# Substitutions in a minibinder against a Moraxellaceae methyltransferase

The target is methylated-DNA--protein-cysteine methyltransferase from a Moraxellaceae bacterium.

Target sequence: MGEKQQAILMALNAIPEGHVTSYGEVARRAGLPGYARMVCRVLRDLPDRSTTPWWRVIRADGRFGMDEDCVAGREQRQRLRAEGVNMSASKVTGPWWQA

Starting binder sequence: SERSRRSREFIEIGYQFVDKVLELGEEILSEEEKEEFFEKLTILQDKLIDSDPDNVSEEEKREIFSLMSEILEILANAIERMNQ

Computed backbone of the complex, before any changes:
Amino acid sequence: MGEKQQAILMALNAIPEGHVTSYGEVARRAGLPGYARMVCRVLRDLPDRSTTPWWRVIRADGRFGMDEDCVAGREQRQRLRAEGVNMSASKVTGPWWQA
Amino acid sequence: SERSRRSREFIEIGYQFVDKVLELGEEILSEEEKEEFFEKLTILQDKLIDSDPDNVSEEEKREIFSLMSEILEILANAIERMNQ
Repeated sequence: MGEKQQAILMALNAIPEGHVTSYGEVARRAGLPGYARMVCRVLRDLPDRSTTPWWRVIRADGRFGMDEDCVAGREQRQRLRAEGVNMSASKVTGPWWQA
Repeated sequence: SERSRRSREFIEIGYQFVDKVLELGEEILSEEEKEEFFEKLTILQDKLIDSDPDNVSEEEKREIFSLMSEILEILANAIERMNQ
């Protein structure tokens, strides 16, 4: 235990500022292309004091997965906006994390 | 509700599919075959994660089935290769 989770954490921490990615792409970058659900679990279990950039992970279609009525959803949007990510009220257009 | 329950069952079947094809693919795929397999598996997983499990649309179901079919074709071709 821990090796796959550590690889996912490394991939998450590698997402560049001002960029977004999907759960599946994080798993792929971690060398774990069949483990996108584990990315969800790692993100859910992040400690409150974590600096891991959870807000840079969004739906593959570019939409936000969390409602603006939720605290985390508002924070995600605020952080992405502060980083200069191209976004509308409902969707991020990029830039996406590319190799 | 019954519709919500059927929707959740569909999504769970999708995740079970991912687990089973991952296990088989790791055992039988050549390195060349793995590239396309994992690309499609990544797209499938993102569609499952992005879906509302209580209300999967018919369009989403068709897209998921299409990806499943493509993944199965890759595995079937690998099995045929192994039998030659």

All structures and binding outcomes described here are computed predictions, not measurements.

## 1. T42I

The thing to know about T42I is that it greatly weakens the predicted interaction with the target. T42, on the binder's second helix, lies against the target's G24, whereas the isoleucine variant has no reliably modelled placement. Glycine lets a neighbouring helix approach closely, so even a modestly larger side chain may not fit. The starting design remains the parent sequence.

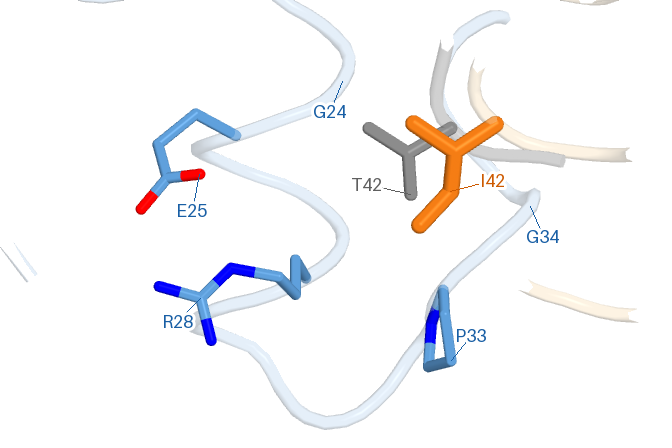
T42I near target G24, E25, R28, P33 and G34, with the old side chain gray, the new one orange and target residues blue. Throughout, dashed lines are the polar contacts of just the one model drawn; a bond that most other predictions lack is treated as absent in the text.

## 2. Y15W

With Y15W in place, predicted binding is stronger than for the parent sequence. Both tyrosine and tryptophan at this position in the binder's first helix rest against the target's R37. The broader indole ring probably covers more of the arginine, whose flat, charged end pairs well with aromatic faces. W15 is carried forward.

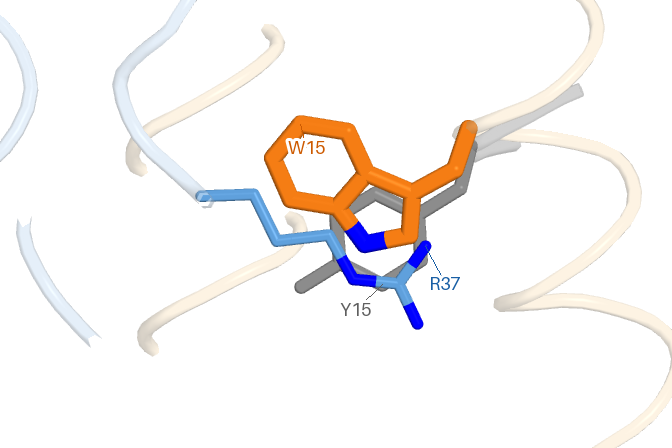
Y15W beside target R37.

## 3. E12D, W15Q and I49W

The variant combining E12D, W15Q and I49W should bind far less tightly than the parent sequence, and its position on the target is uncertain. Binder E12 has no stable contact to lose, but W15Q removes the ring beside target R37, and I49W puts a bulky group where isoleucine fits among target Y23, A36 and C40. Either could be responsible, and none of the three is kept.

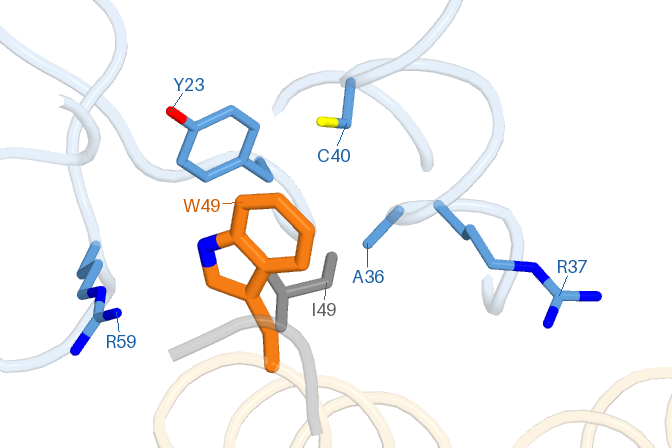
I49W among target Y23, A36, R37, C40 and R59.

## 4. D54E

The D54E substitution is predicted to be neutral for binding. Neither aspartate nor glutamate in this binder loop makes lasting contact with the target, so lengthening the side chain while preserving its charge has little to act on. The parent sequence retains D54.

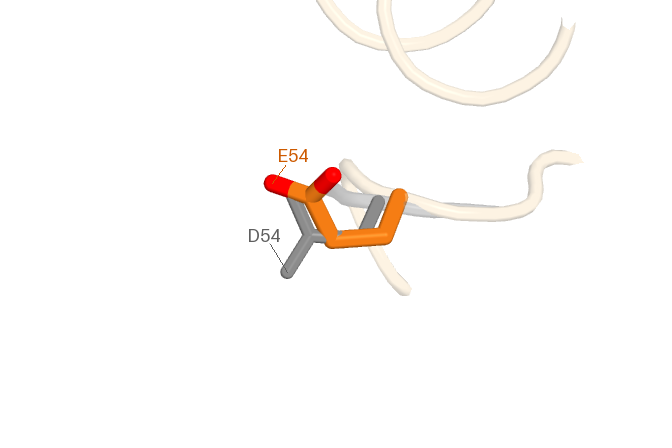
D54E, with no target residue near enough to be drawn.

## 5. E39H

Against the target, E39H makes for an essentially unchanged binder in the prediction. E39, on the binder's second helix, only grazes target R28, and histidine has no steady partner. The opposite charges of glutamate and arginine apparently contribute little here. E39 stays.

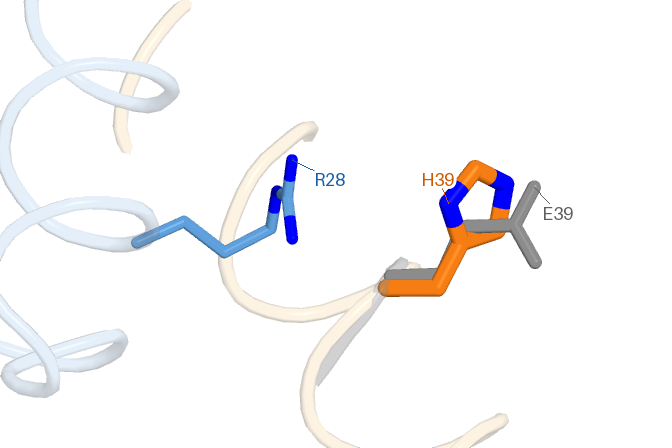
E39H near target R28.

## 6. F38W, Q45R and D50S

Compared with the parent sequence, F38W, Q45R and D50S together give far weaker predicted binding, with no dependable arrangement of the complex. In the parent, binder F38 meets target P33, Q45 hydrogen-bonds to the backbone of target Y35 and A36, and D50 hydrogen-bonds to target R59 and A60. Crowding by the larger residues or the loss of polar contacts could explain the result. All three are discarded.

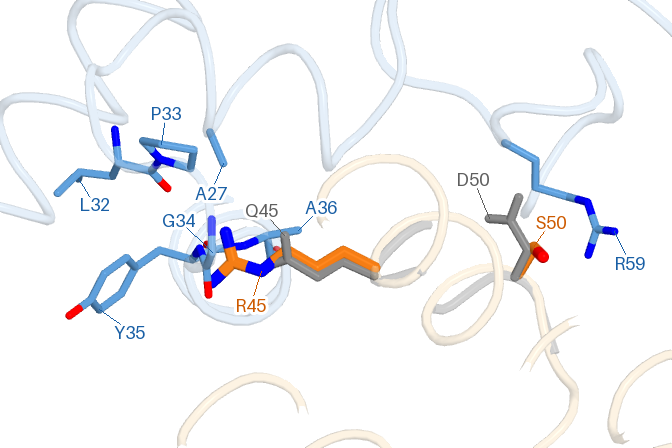
Q45R and D50S laid onto the earlier design's pose, with target A27, L32, P33, G34, Y35, A36 and R59.

## 7. F38D, Q45S and I49M

The thing to know about F38D, Q45S and I49M is that together they strengthen the predicted interaction. Binder D38 still meets target P33. S45 stays against target G34 but gives up glutamine's backbone hydrogen bonds, while M49 adds target R37 to the Y23, A36 and C40 that isoleucine touches.

Elsewhere, binder V18 and L41 reach target G34 as L22 leaves it, and binder D50 gains a hydrogen bond to the backbone of target D61. Smaller side chains at 38 and 45 may let the helices settle differently, although no single substitution can be credited. This variant becomes the parent sequence.

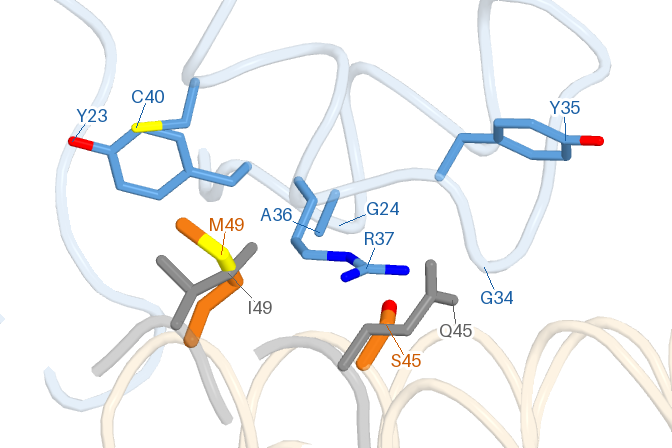
I49M and Q45S with target Y23, G24, G34, Y35, A36, R37 and C40.

## 8. L22F

With L22F in place, modelled binding is stronger than for the parent sequence. L22, on the binder's first helix, now touches only target Y35, whereas phenylalanine also reaches L32 and P33. A broad hydrophobic ring plausibly suits the leucine, proline and tyrosine of this target loop. F22 is adopted.

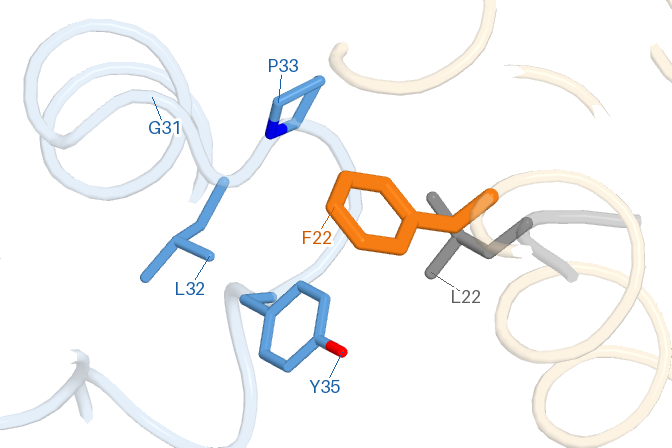
L22F beside target G31, L32, P33 and Y35.

## 9. E35L

The E35L variant should bind about as well as the parent sequence. Position 35 lies on the binder's second helix, but neither residue there engages the target consistently. Added hydrophobicity presumably offers little without a surface to bury it against, and E35 is retained.

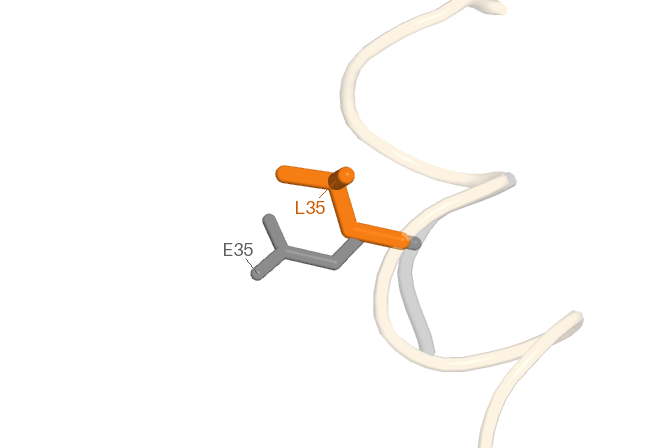
E35L, with no target residue close enough to show.

## 10. E12Q, L41F and D50M

The combination of E12Q, L41F and D50M is predicted to hurt binding severely, leaving the docking uncertain. In the current parent sequence, binder E12 forms a salt bridge with target R37, L41 lies against target P33 and G34, and D50 hydrogen-bonds along target R59 to D61. The variant removes the bridging charge, enlarges the leucine and replaces the carboxylate at 50 with a nonpolar group. Their effects cannot be separated, and none is kept.

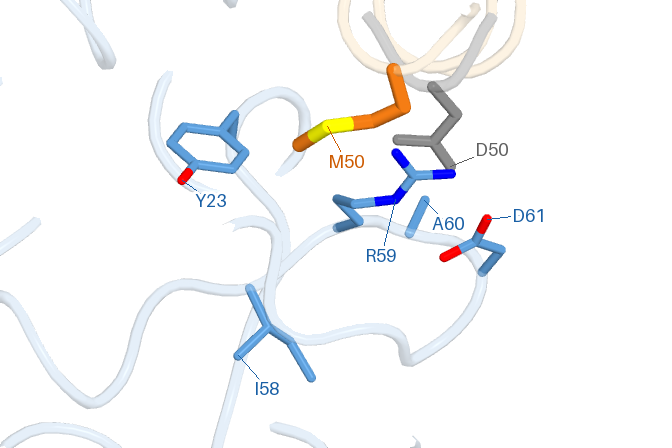
D50M laid onto the earlier design's pose, with target Y23, I58, R59, A60 and D61.

## 11. W15D, T42W and S45Q

Against the target, W15D, T42W and S45Q make for a far worse predicted binder, one that cannot be placed with confidence. Aspartate removes the aromatic surface beside target R37. Tryptophan and glutamine add bulk where binder T42 meets target G24 and R28 and binder S45 meets target G34. Crowding at 42 would agree with T42I, but remains an inference. The parent sequence is unchanged.

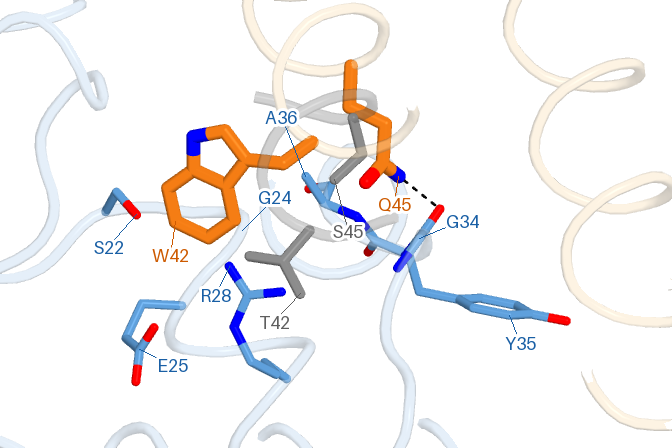
T42W and S45Q with target S22, G24, E25, R28, G34, Y35 and A36.

## 12. E39Y, L41M and D50Q

Relative to the parent sequence, E39Y, L41M and D50Q give much weaker predicted binding. Binder Y39 merely brushes target R28, and M41 keeps target P33 but loses G34. Q50 still touches target R59 but lacks aspartate's hydrogen bonds to R59, A60 and D61. Binder D38 takes over from T42 against target R28, and binder M49 loses target Y23.

The missing hydrogen bonds are a plausible cause, since a short carboxylate suits backbone amides, though the other substitutions may contribute. The variant is set aside.

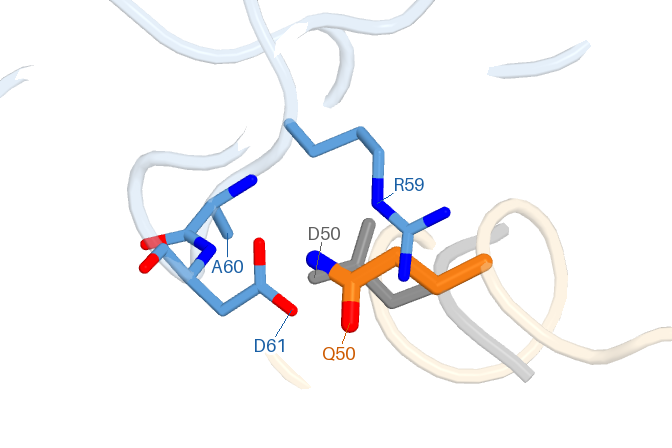
D50Q beside target R59, A60 and D61.

## 13. E39R

The thing to know about E39R is that it leaves the predicted interaction much as it is. Neither residue holds a contact with the target, and tolerance of a charge reversal near target R28 suggests that binder position 39 is peripheral. E39 again stays.

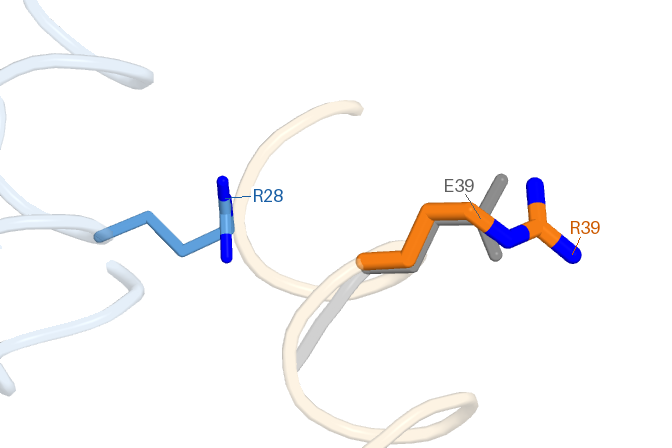
E39R near target R28.

## 14. F22M

With F22M in place, binding is expected to be weaker than for the parent sequence. Methionine keeps target Y35 and picks up G34, but loses L32 and P33. The salt bridge between binder E12 and target R37 also disappears. Like leucine, methionine seems to cover this loop less fully than an aromatic ring, so F22 remains.

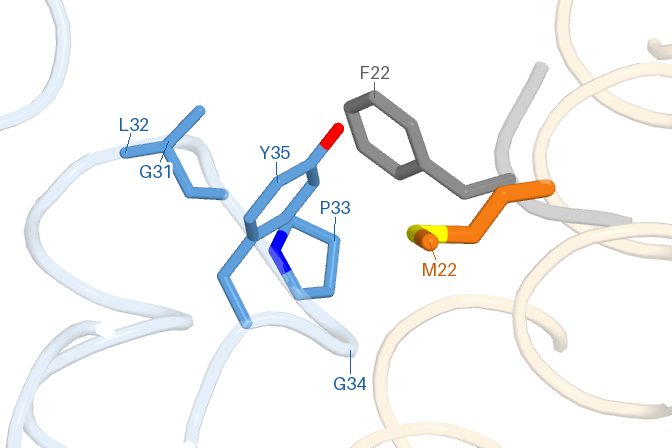
F22M beside target G31, L32, P33, G34 and Y35.

## 15. D38F, T42R and D50V

The variant carrying D38F, T42R and D50V should bind far less tightly than the parent sequence, and no convincing complex emerges. Phenylalanine restores bulk beside target P33. Arginine brings length and positive charge to a site bordered by target G24 and R28, while valine has no side-chain group to hydrogen-bond with target A60 and D61. Any of these could matter, and all are dropped.

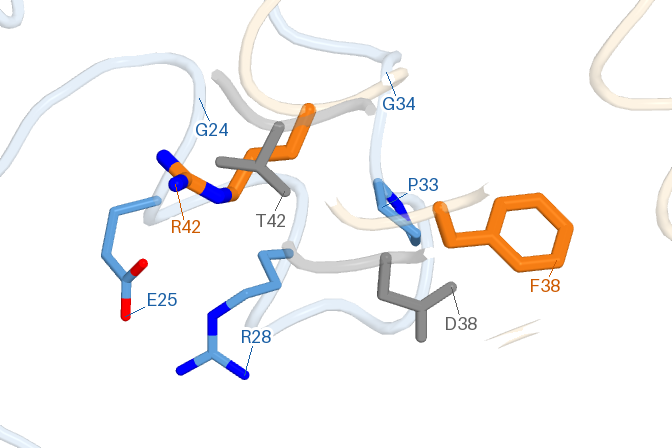
T42R and D38F with target G24, E25, R28, P33 and G34.

## 16. E12H

The E12H substitution is neutral for predicted binding. Histidine in the binder's first helix loses the salt bridge to target R37 and forms no lasting replacement. That bridge therefore appears dispensable, perhaps because water competes for exposed charges, and its loss is unlikely by itself to explain variant 10 or 14. E12 is retained.

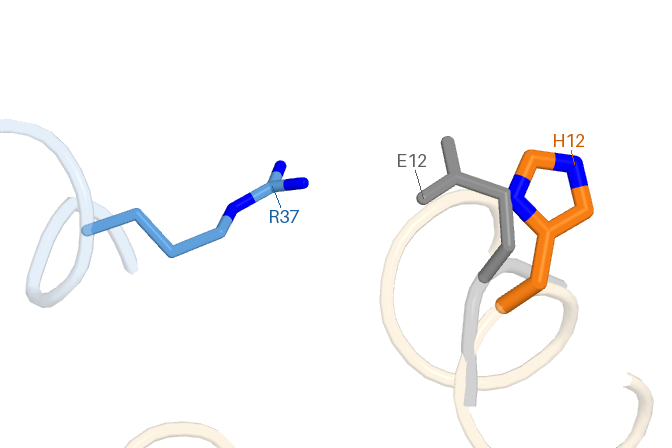
E12H near target R37.

## 17. E12Q, E39Q and D46W

Against the target, E12Q, E39Q and D46W make for a much poorer predicted binder, with no trustworthy binding mode. In the parent sequence, binder D46 hydrogen-bonds to target S22 and the backbone of G24, and lies against A60. Because binder positions 12 and 39 tolerate other substitutions, the bulky tryptophan is the likeliest cause, although it is not isolated here. None is carried forward.

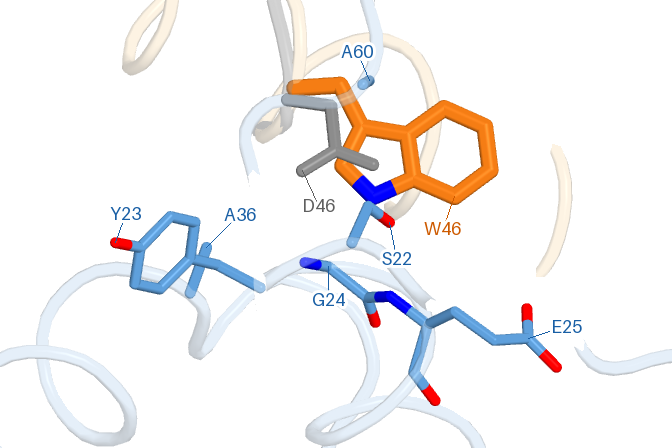
D46W laid onto the earlier design's pose, with target S22, Y23, G24, E25, A36 and A60.

## 18. D46A

Set against the parent sequence, D46A gives far weaker predicted binding and again no well-defined complex. Alanine is too small to crowd the site, but like tryptophan it cannot accept the hydrogen bonds from target S22 and G24. These bonds thus seem central, as befits a carboxylate facing the exposed backbone amides at the start of a target helix. D46 stays.

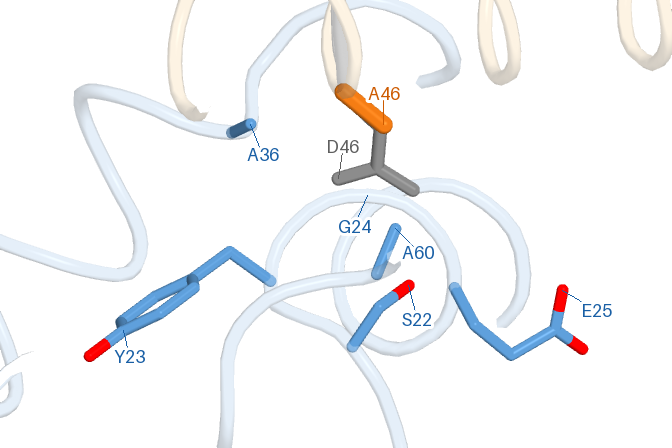
D46A laid onto the earlier design's pose, with target S22, Y23, G24, E25, A36 and A60.

## 19. W15Y, D38L and V56D

The thing to know about W15Y, D38L and V56D is that together they sharply weaken the predicted interaction. Binder Y15 still meets target R37, L38 still meets target P33, and loop position 56 makes no steady contact before or after. Binder L41 loses target G34, while binder D50 gains a salt bridge with target R59. Reversing Y15W probably contributes, but the contacts do not explain so large a decline. The variant is not adopted.

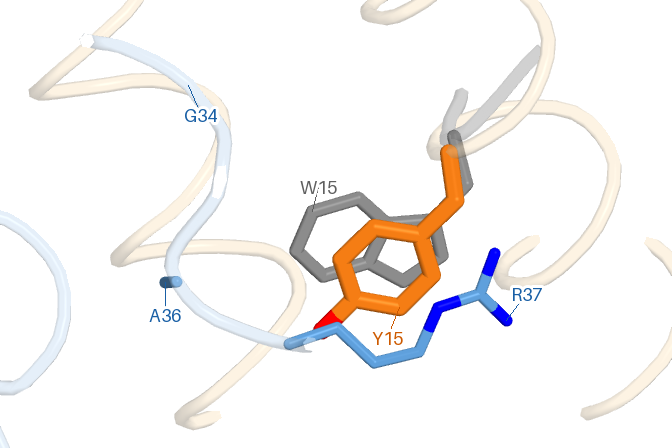
W15Y with target G34, A36 and R37.

## What the predictions favor

The best design is variant 8, which carries Y15W, L22F, F38D, Q45S and I49M. It has a confidently modelled interface and is predicted to bind far better than the starting design.

Final binder sequence: SERSRRSREFIEIGWQFVDKVFELGEEILSEEEKEEFDEKLTILSDKLMDSDPDNVSEEEKREIFSLMSEILEILANAIERMNQ

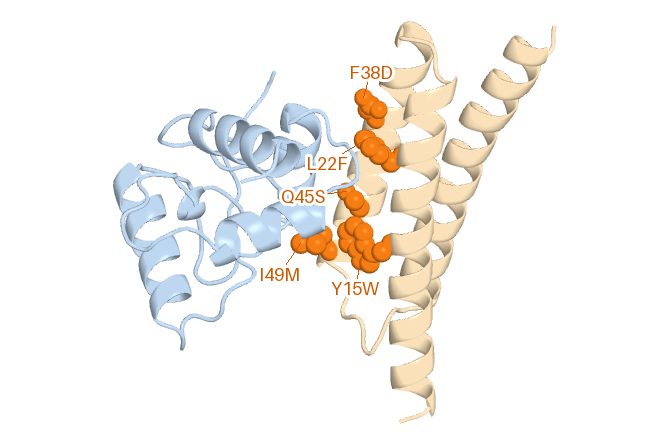
The whole final complex, with the target pale blue, the binder pale orange and side chains that differ from the start as orange spheres.

On the binder's first helix, the predictions favor large aromatic residues: tryptophan at 15 against target R37, and phenylalanine at 22 across target L32, P33 and Y35. On the second, they favor aspartate at 46 for target S22 and G24, and the compact threonine at 42 opposite target G24. Single substitutions support each of these choices.

Other preferences rest on combined substitutions. Aspartate at binder position 50 suits the target's R59 to D61 backbone despite the nearby negative charge of D61, and every variant replacing it fares much worse. Binder D38, S45 and M49 are favored as a set, with the small residues beside target P33 and G34 and methionine reaching target Y23, A36 and R37. Binder V18 and L41 complete the contact around target G34.

The substitutions tested alone at binder positions 12, 35, 39 and 54 make little predicted difference. The changes to avoid are added bulk opposite the target's glycines, smaller side chains in place of the binder's W15 and F22, and loss of its hydrogen-bonding aspartates at 46 and 50.